The starting design was a 74-residue minibinder modelled against prefoldin subunit beta from Thermofilaceae, with its first strand lying along the edge of a target sheet. All structures and outcomes here were computed rather than measured, so read every effect on binding as a prediction.

Target: MSVDQQTIAKYQQTLEELRAVTLSIQQYRGRLLEIERTLKALEQSQGGFVYRSMGNILIQTPREEVMKELNSEKELLQLRLEEFTKREKLLRERLASLEKQLRSALPTSSGAG

Starting binder: MNVAEFKAAVAAILRALRRGEISEAEFGRRILEAIMRADDEVLFLFPNKKGALVFVQRDKNGRISRVEVPPPKN

Predicted complex (target, then binder):
Amino acid sequence: MSVDQQTIAKYQQTLEELRAVTLSIQQYRGRLLEIERTLKALEQSQGGFVYRSMGNILIQTPREEVMKELNSEKELLQLRLEEFTKREKLLRERLASLEKQLRSALPTSSGAG
Amino acid sequence: MNVAEFKAAVAAILRALRRGEISEAEFGRRILEAIMRADDEVLFLFPNKKGALVFVQRDKNGRISRVEVPPPKN
């Protein structure tokens, strides 16, 4: 329809996307923190092994194997967090640009009517 | 079984073992039963240097968490 209506719609869409990305960042940070705390707890494990739950049995597993698995997940989460942080920055820059467009499109004389 | 119920169940099993009320075989069986009943999937467990039994779990959203059950007092 009008350019102002198109800009408002894009602003709202960008804001919704930013909210989703920000929530994802919070979730990834929370998951990363829990993995780091678990890795610290494993360093204090007794005996150098853990018991892995495999259905209805427990299997004694070297601590190093479990730490390797957790570190691999940590690396994946760090990559995802980096990707989402870059996306957040771009979305915030886009919002600033759209706000500037909206402010320049609003004439000061419209309130005379 | 939520986390609070799970911790209580494991603590009771540990007390029963400490008091000699159950064998090591029965202890293992009851720990597995508690694991299977937990709301969150237990991936692995280990004793820490403080004597607590630590369980690492994954919820339905894939989030990793830990549950720590301290040793029984008596």

The binder's Leu43, Leu45, Pro47 and Lys49 formed backbone hydrogen bonds with the target's Ser53, Tyr51, Gln46 and Gln44, respectively. Its Phe44 and Phe46 sat between a target strand and helix. Its second helix covered the target's Asn56 to Leu58, while its third strand faced the target's charged Arg31, Glu34 and Arg37. Below, mutated residues always belong to the binder, and the residues they touch to the target.

Step 1 put glutamate in place of Phe44, histidine in place of Lys49 and threonine in place of Arg66. Phe44 had rested against Leu42, Val50, Arg52 and Val66. Predicted binding deteriorated sharply. No reliable pose emerged, perhaps because a charge had entered a largely nonpolar pocket.

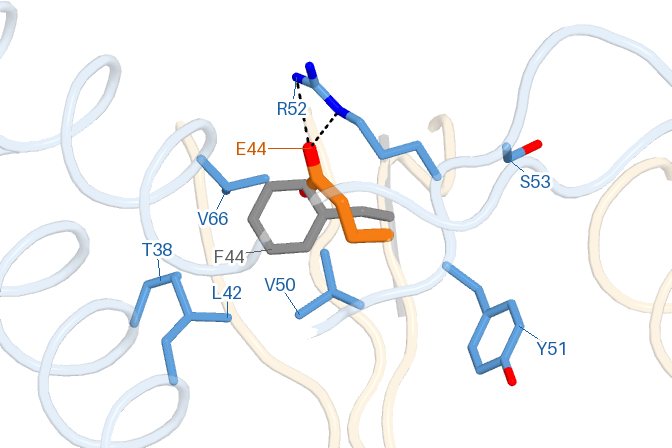
Glutamate (orange) in place of Phe44 (gray), with target residues including Leu42, Val50 and Val66 in blue. In every panel, a dashed line is a polar contact in that particular model; some don't hold up in repeat predictions, and the text doesn't count them.

Step 2 put tyrosine in place of both Phe44 and Leu45, and leucine in place of Phe46, which had touched Ala41, Leu42, Ser45 and Val50. This was computed to be an affinity-reducing change. Leu46 reached only Ser45 and Val50, and the binder's Pro47 lost its backbone bond, suggesting a looser fit.

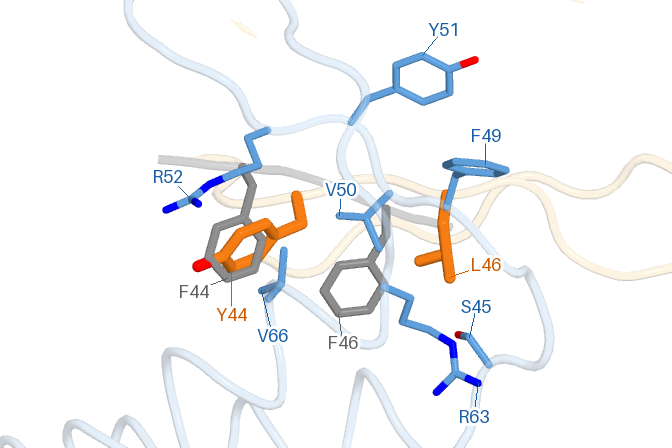
Tyrosine in place of Phe44 and leucine in place of Phe46, near the target's Ser45, Val50 and Arg52.

Step 3 put glutamine in place of Val56 and Arg66, and glutamate in place of Arg63. These had faced Thr38, Arg37 and Arg31, respectively. Modelled affinity fell. Gln56 hydrogen-bonded to Thr38 and Gln66 met Ala41, but those gains may not have offset position 63 leaving Arg31.

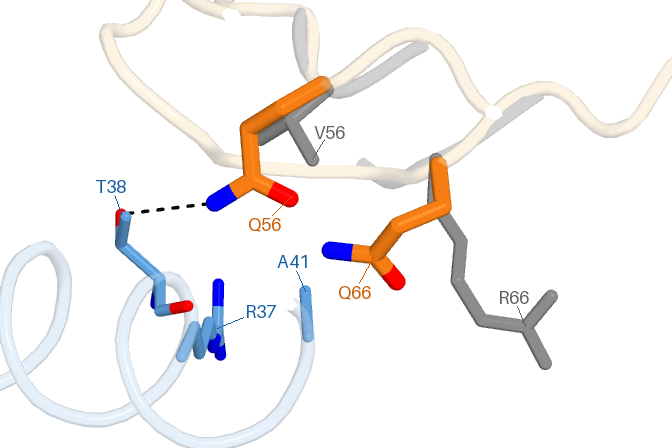
Glutamine in place of Val56 and Arg66 near the target's Arg37, Thr38 and Ala41, with the old binder overlaid on the new pose.

Step 4 put tyrosine in place of Leu45, aspartate in place of Phe46 and leucine in place of Arg66. Leu45 had leaned on Tyr51 and Leu58. Carrying these, the binder was impaired in predicted binding. The strand slipped, pairing position 45 with Phe49 instead of Tyr51, possibly because the Phe46 ring no longer anchored it.

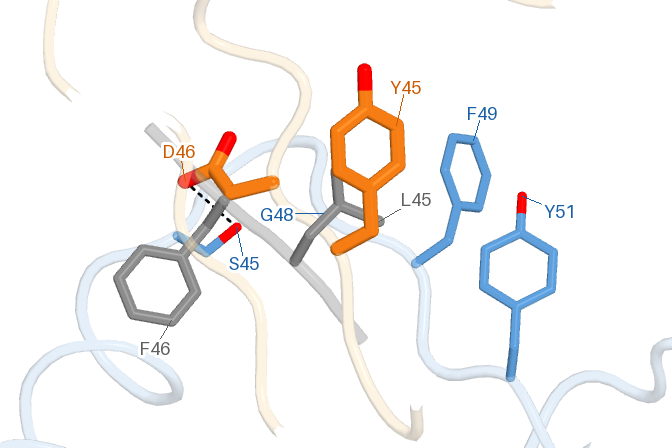
Aspartate in place of Phe46 and tyrosine in place of Leu45 near the target's Ser45, Phe49 and Tyr51, with the old binder overlaid on the new pose.

Step 5 put histidine in place of Leu43 and asparagine in place of Leu45, the backbone partners of Ser53 and Tyr51. Computed binding deteriorated greatly. There was no dependable pose, which suggests that the pairing needed nonpolar side chains for support.

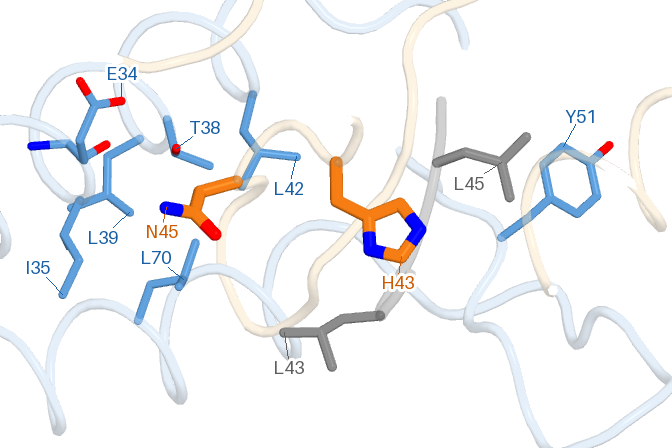
Histidine in place of Leu43 and asparagine in place of Leu45, overlaid on the earlier pose near the target's Thr38, Leu42 and Tyr51.

Step 6 put proline in place of Ile35 and tryptophan in place of Asn48, both of which had only grazed the target. The change was predicted to be strongly affinity-reducing. The binder could not be placed with confidence; proline may have disrupted its second helix, or tryptophan crowded the strand's end.

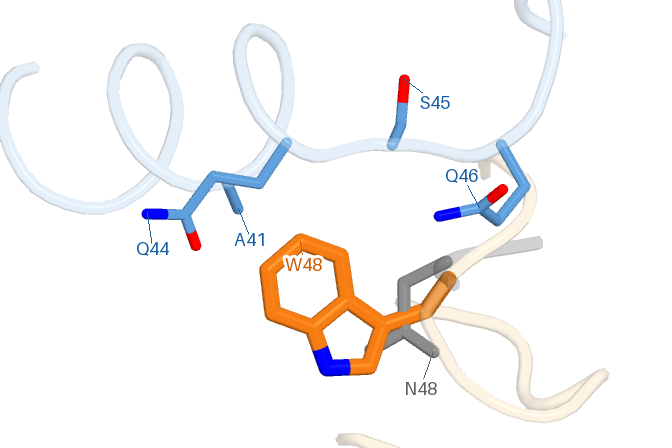
Tryptophan in place of Asn48, beside the target's Gln44, Ser45 and Gln46.

Step 7 put arginine in place of Met36, proline in place of Arg63 and glutamate in place of Ile64. Met36 had touched Asn56, Arg63 had touched Arg31, and Ile64 had brushed Glu34, Thr38 and Glu73. Expected affinity rose greatly, making this the best design so far. Arg36 and Pro63 made no lasting contacts, so the likelier contributors were Glu64's salt bridge with Arg31 and a new hydrogen bond from the binder's Arg66 to Thr38.

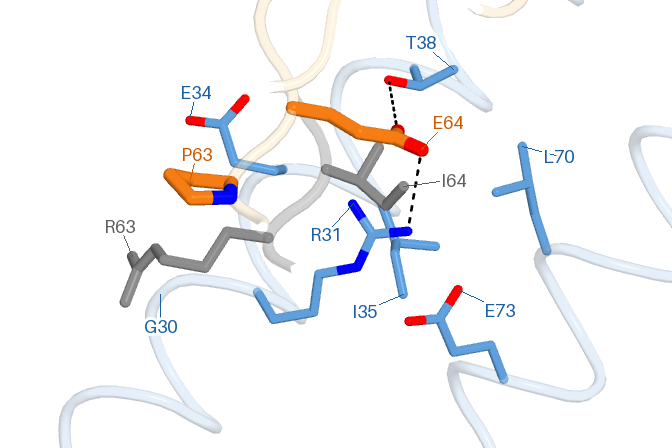
Glutamate in place of Ile64 and proline in place of Arg63, facing the target's Arg31, Glu34 and Thr38.

Building on that design, step 8 put tryptophan in place of Leu45, tyrosine in place of Phe46 and threonine in place of Pro47, a stretch that had contacted Tyr51, Val50 and Gln46. This binder was severely impaired in modelled binding. No convincing pose remained, perhaps because the larger rings crowded the paired strands.

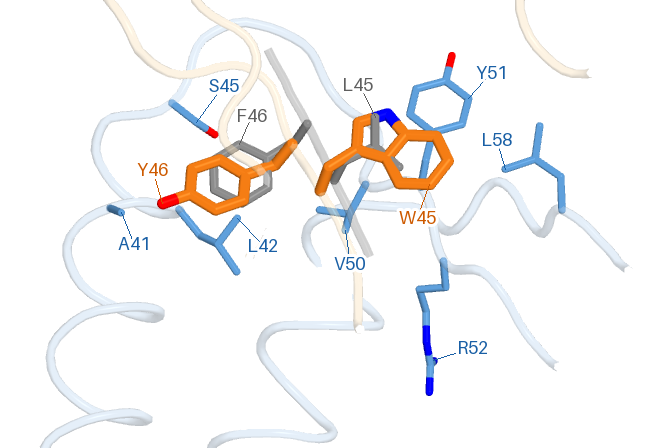
Tyrosine in place of Phe46 and tryptophan in place of Leu45, near the target's Leu42, Val50, Tyr51 and Leu58.

Step 9 put valine in place of Leu32, glutamine in place of Pro47 and histidine in place of Lys49. Leu32 had covered Asn56, Ile57 and Leu58, while the others held Gln46 and Gln44. Predicted binding deteriorated sharply. Apart from proline's packing against Gln46, those contacts survived, leaving the size of the loss unexplained.

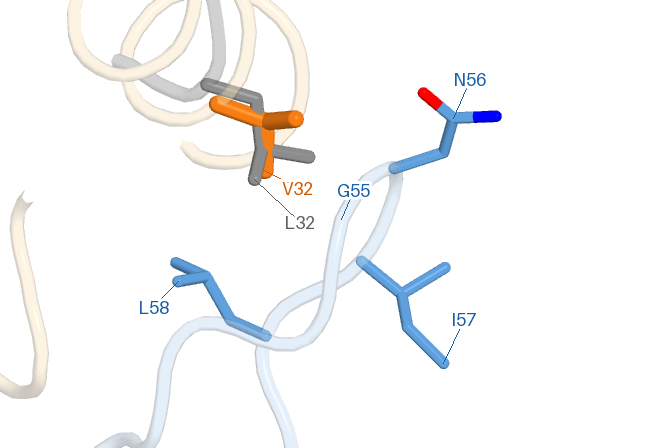
Valine in place of Leu32, against the target's Asn56, Ile57 and Leu58.

Step 10 put glutamine in place of Val42, tyrosine in place of Glu64 and arginine in place of Ser65. Only Glu64 had made firm contact, with Arg31. This was computed to be a strongly affinity-reducing change. The pose became uncertain, plausibly because an acid was removed and a positive charge added near the target's arginines.

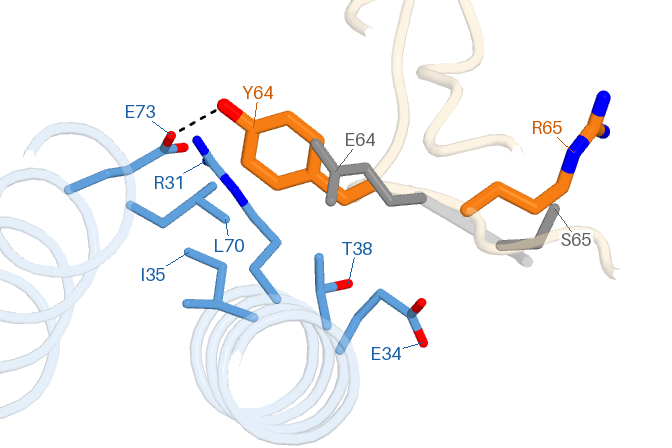
Tyrosine in place of Glu64 and arginine in place of Ser65, near the target's Arg31, Glu34 and Thr38.

Step 11 put tyrosine in place of Leu45, threonine in place of Ala52 and leucine in place of Arg66. Leu45 had touched Tyr51 and Leu58, Ala52 had no regular partner, and Arg66 had bonded to Thr38 while close to the positive Arg37. Modelled affinity rose, and all three mutations were carried forward. Tyr45 kept the same partners, Thr52 stayed clear of the target, and Leu66 lay against Arg37, probably relieving charge repulsion. Step 4 had shared two of these mutations, which points to Asp46 as the likely problem there.

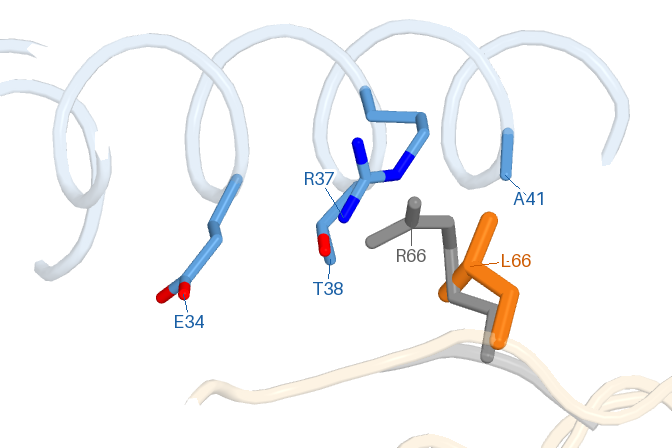
Leucine in place of Arg66, beside the target's Arg37 and Thr38.

Step 12 put serine in place of Phe44, isoleucine in place of Pro47 and methionine in place of Leu66. Phe44 had by then nestled among Thr38, Val50, Arg52 and Val66. Expected binding deteriorated greatly. No trustworthy pose was found, perhaps because serine was too small and polar for that pocket.

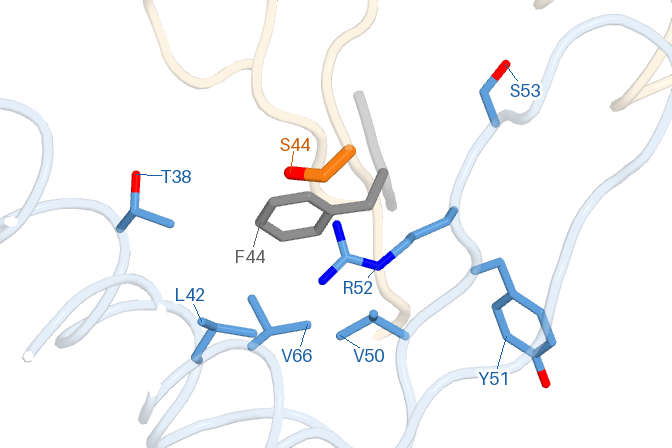
Serine in place of Phe44, overlaid on the earlier pose among the target's Thr38, Val50, Arg52 and Val66.

Step 13 put methionine in place of Tyr45 and isoleucine in place of Pro47, the partners of Tyr51 and Gln46. The change was predicted to be roughly affinity-neutral and was not kept. Met45 lost the side-chain packing, but both backbone bonds persisted, suggesting that these mattered more here.

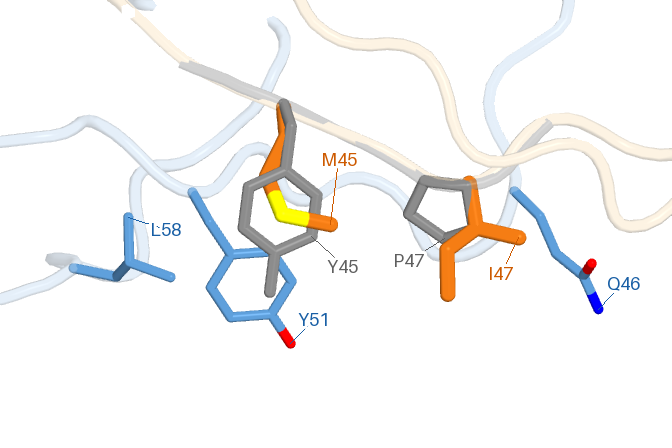
Methionine in place of Tyr45 and isoleucine in place of Pro47, with the target's Gln46, Tyr51 and Leu58.

Step 14 put tyrosine in place of Leu32, valine in place of Leu43 and glutamate in place of Leu66. These had contacted the Asn56 to Leu58 patch, Ser53 and Arg37, respectively. Computed affinity fell steeply. The contacts did not explain why: the old ones remained, Tyr32 gained a hydrogen bond to Asn56, and Glu66 formed a salt bridge with Arg37.

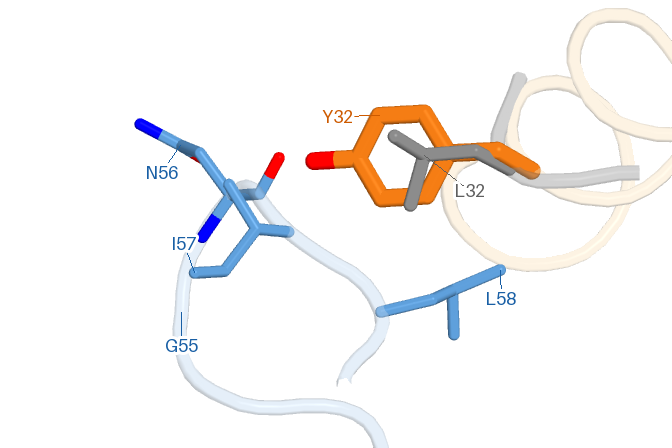
Tyrosine in place of Leu32, beside the target's Asn56, Ile57 and Leu58.

Step 15 put lysine in place of Arg36, valine in place of Phe44 and tyrosine in place of Phe46. Arg36 had skimmed Gly55 and Asn56, while both rings pressed on Val50. Relative to the best design so far, this binder was greatly impaired in predicted binding. It lacked a reliable pose, probably because both nonpolar anchors were disturbed.

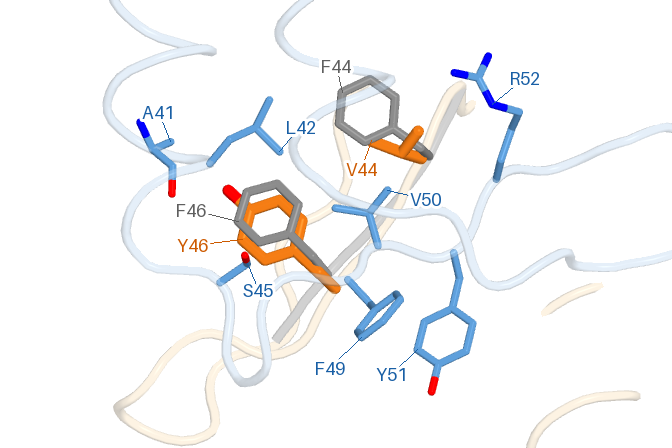
Valine in place of Phe44 and tyrosine in place of Phe46, near the target's Leu42, Ser45 and Val50.

Step 16 put phenylalanine in place of Leu32, glycine in place of Phe44 and aspartate in place of Glu64, whose partners had included Leu58, Val50 and Arg31, respectively. Modelled binding deteriorated sharply. No clear pose emerged; glycine may have emptied the pocket and loosened the strand.

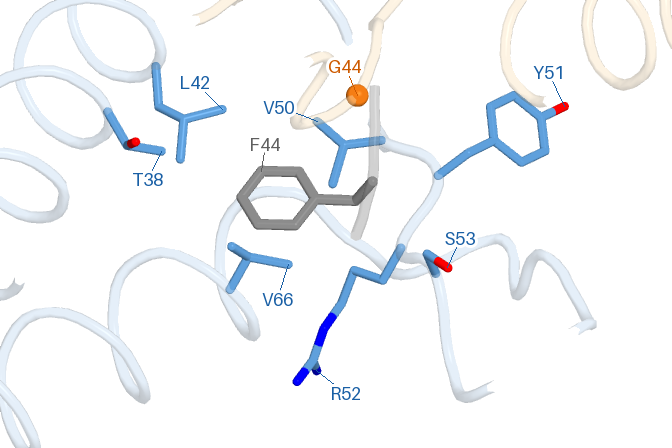
Glycine in place of Phe44, among the target's Thr38, Val50, Arg52 and Val66.

Step 17 put methionine in place of Arg36 and arginine in place of Pro63, restoring two starting residues where contact had been faint. This was computed to be an affinity-enhancing change, giving a new best design so far. Met36 settled against Asn56 and Arg63 formed a salt bridge with Glu34, and either could have helped. The result also suggests that Glu64 drove the gain in step 7.

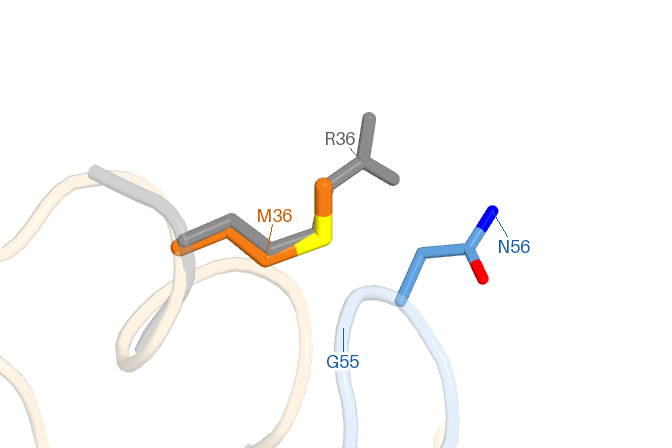
Methionine in place of Arg36, beside the target's Gly55 and Asn56.

Step 18 put alanine in place of Met36, methionine in place of Phe44 and proline in place of Glu64, which had engaged Asn56, the Val50 pocket and Arg31, respectively. Predicted affinity fell steeply. Ala36 lost contact, Met44 missed Thr38, and the salt bridges to Arg31 and Glu34 disappeared, losses that probably added up.

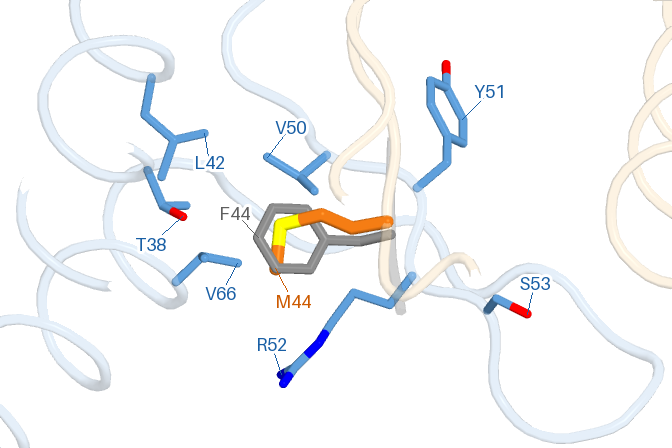
Methionine in place of Phe44, among the target's Thr38, Val50, Arg52 and Val66.

The best design overall came from step 17 and was predicted to bind far better than the start. It carried tyrosine in place of Leu45, threonine in place of Ala52, glutamate in place of Ile64 and leucine in place of Arg66, and its interface was modelled with confidence.

Final binder: MNVAEFKAAVAAILRALRRGEISEAEFGRRILEAIMRADDEVLFYFPNKKGTLVFVQRDKNGRESLVEVPPPKN

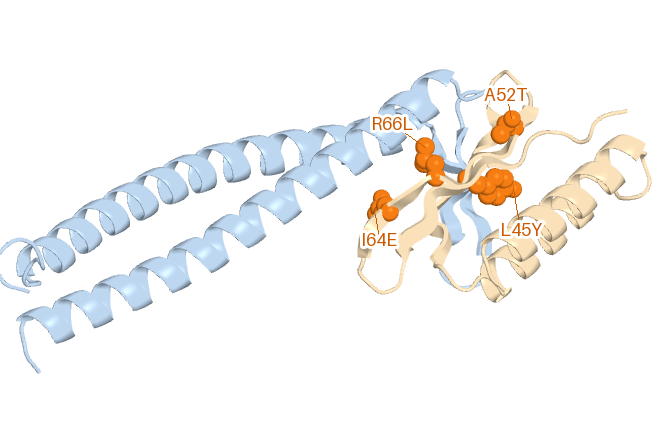
The final complex, with the target pale blue, the binder pale orange and side chains that differ from the start as orange spheres.

Against this target, the predictions favored a binder strand paired through its backbone at positions 43, 45 and 47, with phenylalanines at 44 and 46 against the target's Val50. Position 45 accommodated leucine, tyrosine or methionine. On one flank, the favored residues were the nonpolar Leu32 and Met36, over the target's Asn56 region. On the other, they were Glu64 opposite the target's Arg31, Arg63 opposite its Glu34, and an uncharged leucine at 66 near its Arg37.

Because mutations came in groups, individual effects remain inferences. Still, the predictions argued against replacing either phenylalanine, even with tyrosine, and against resizing Leu32, giving up Glu64, or putting strongly polar side chains at positions 43 to 46.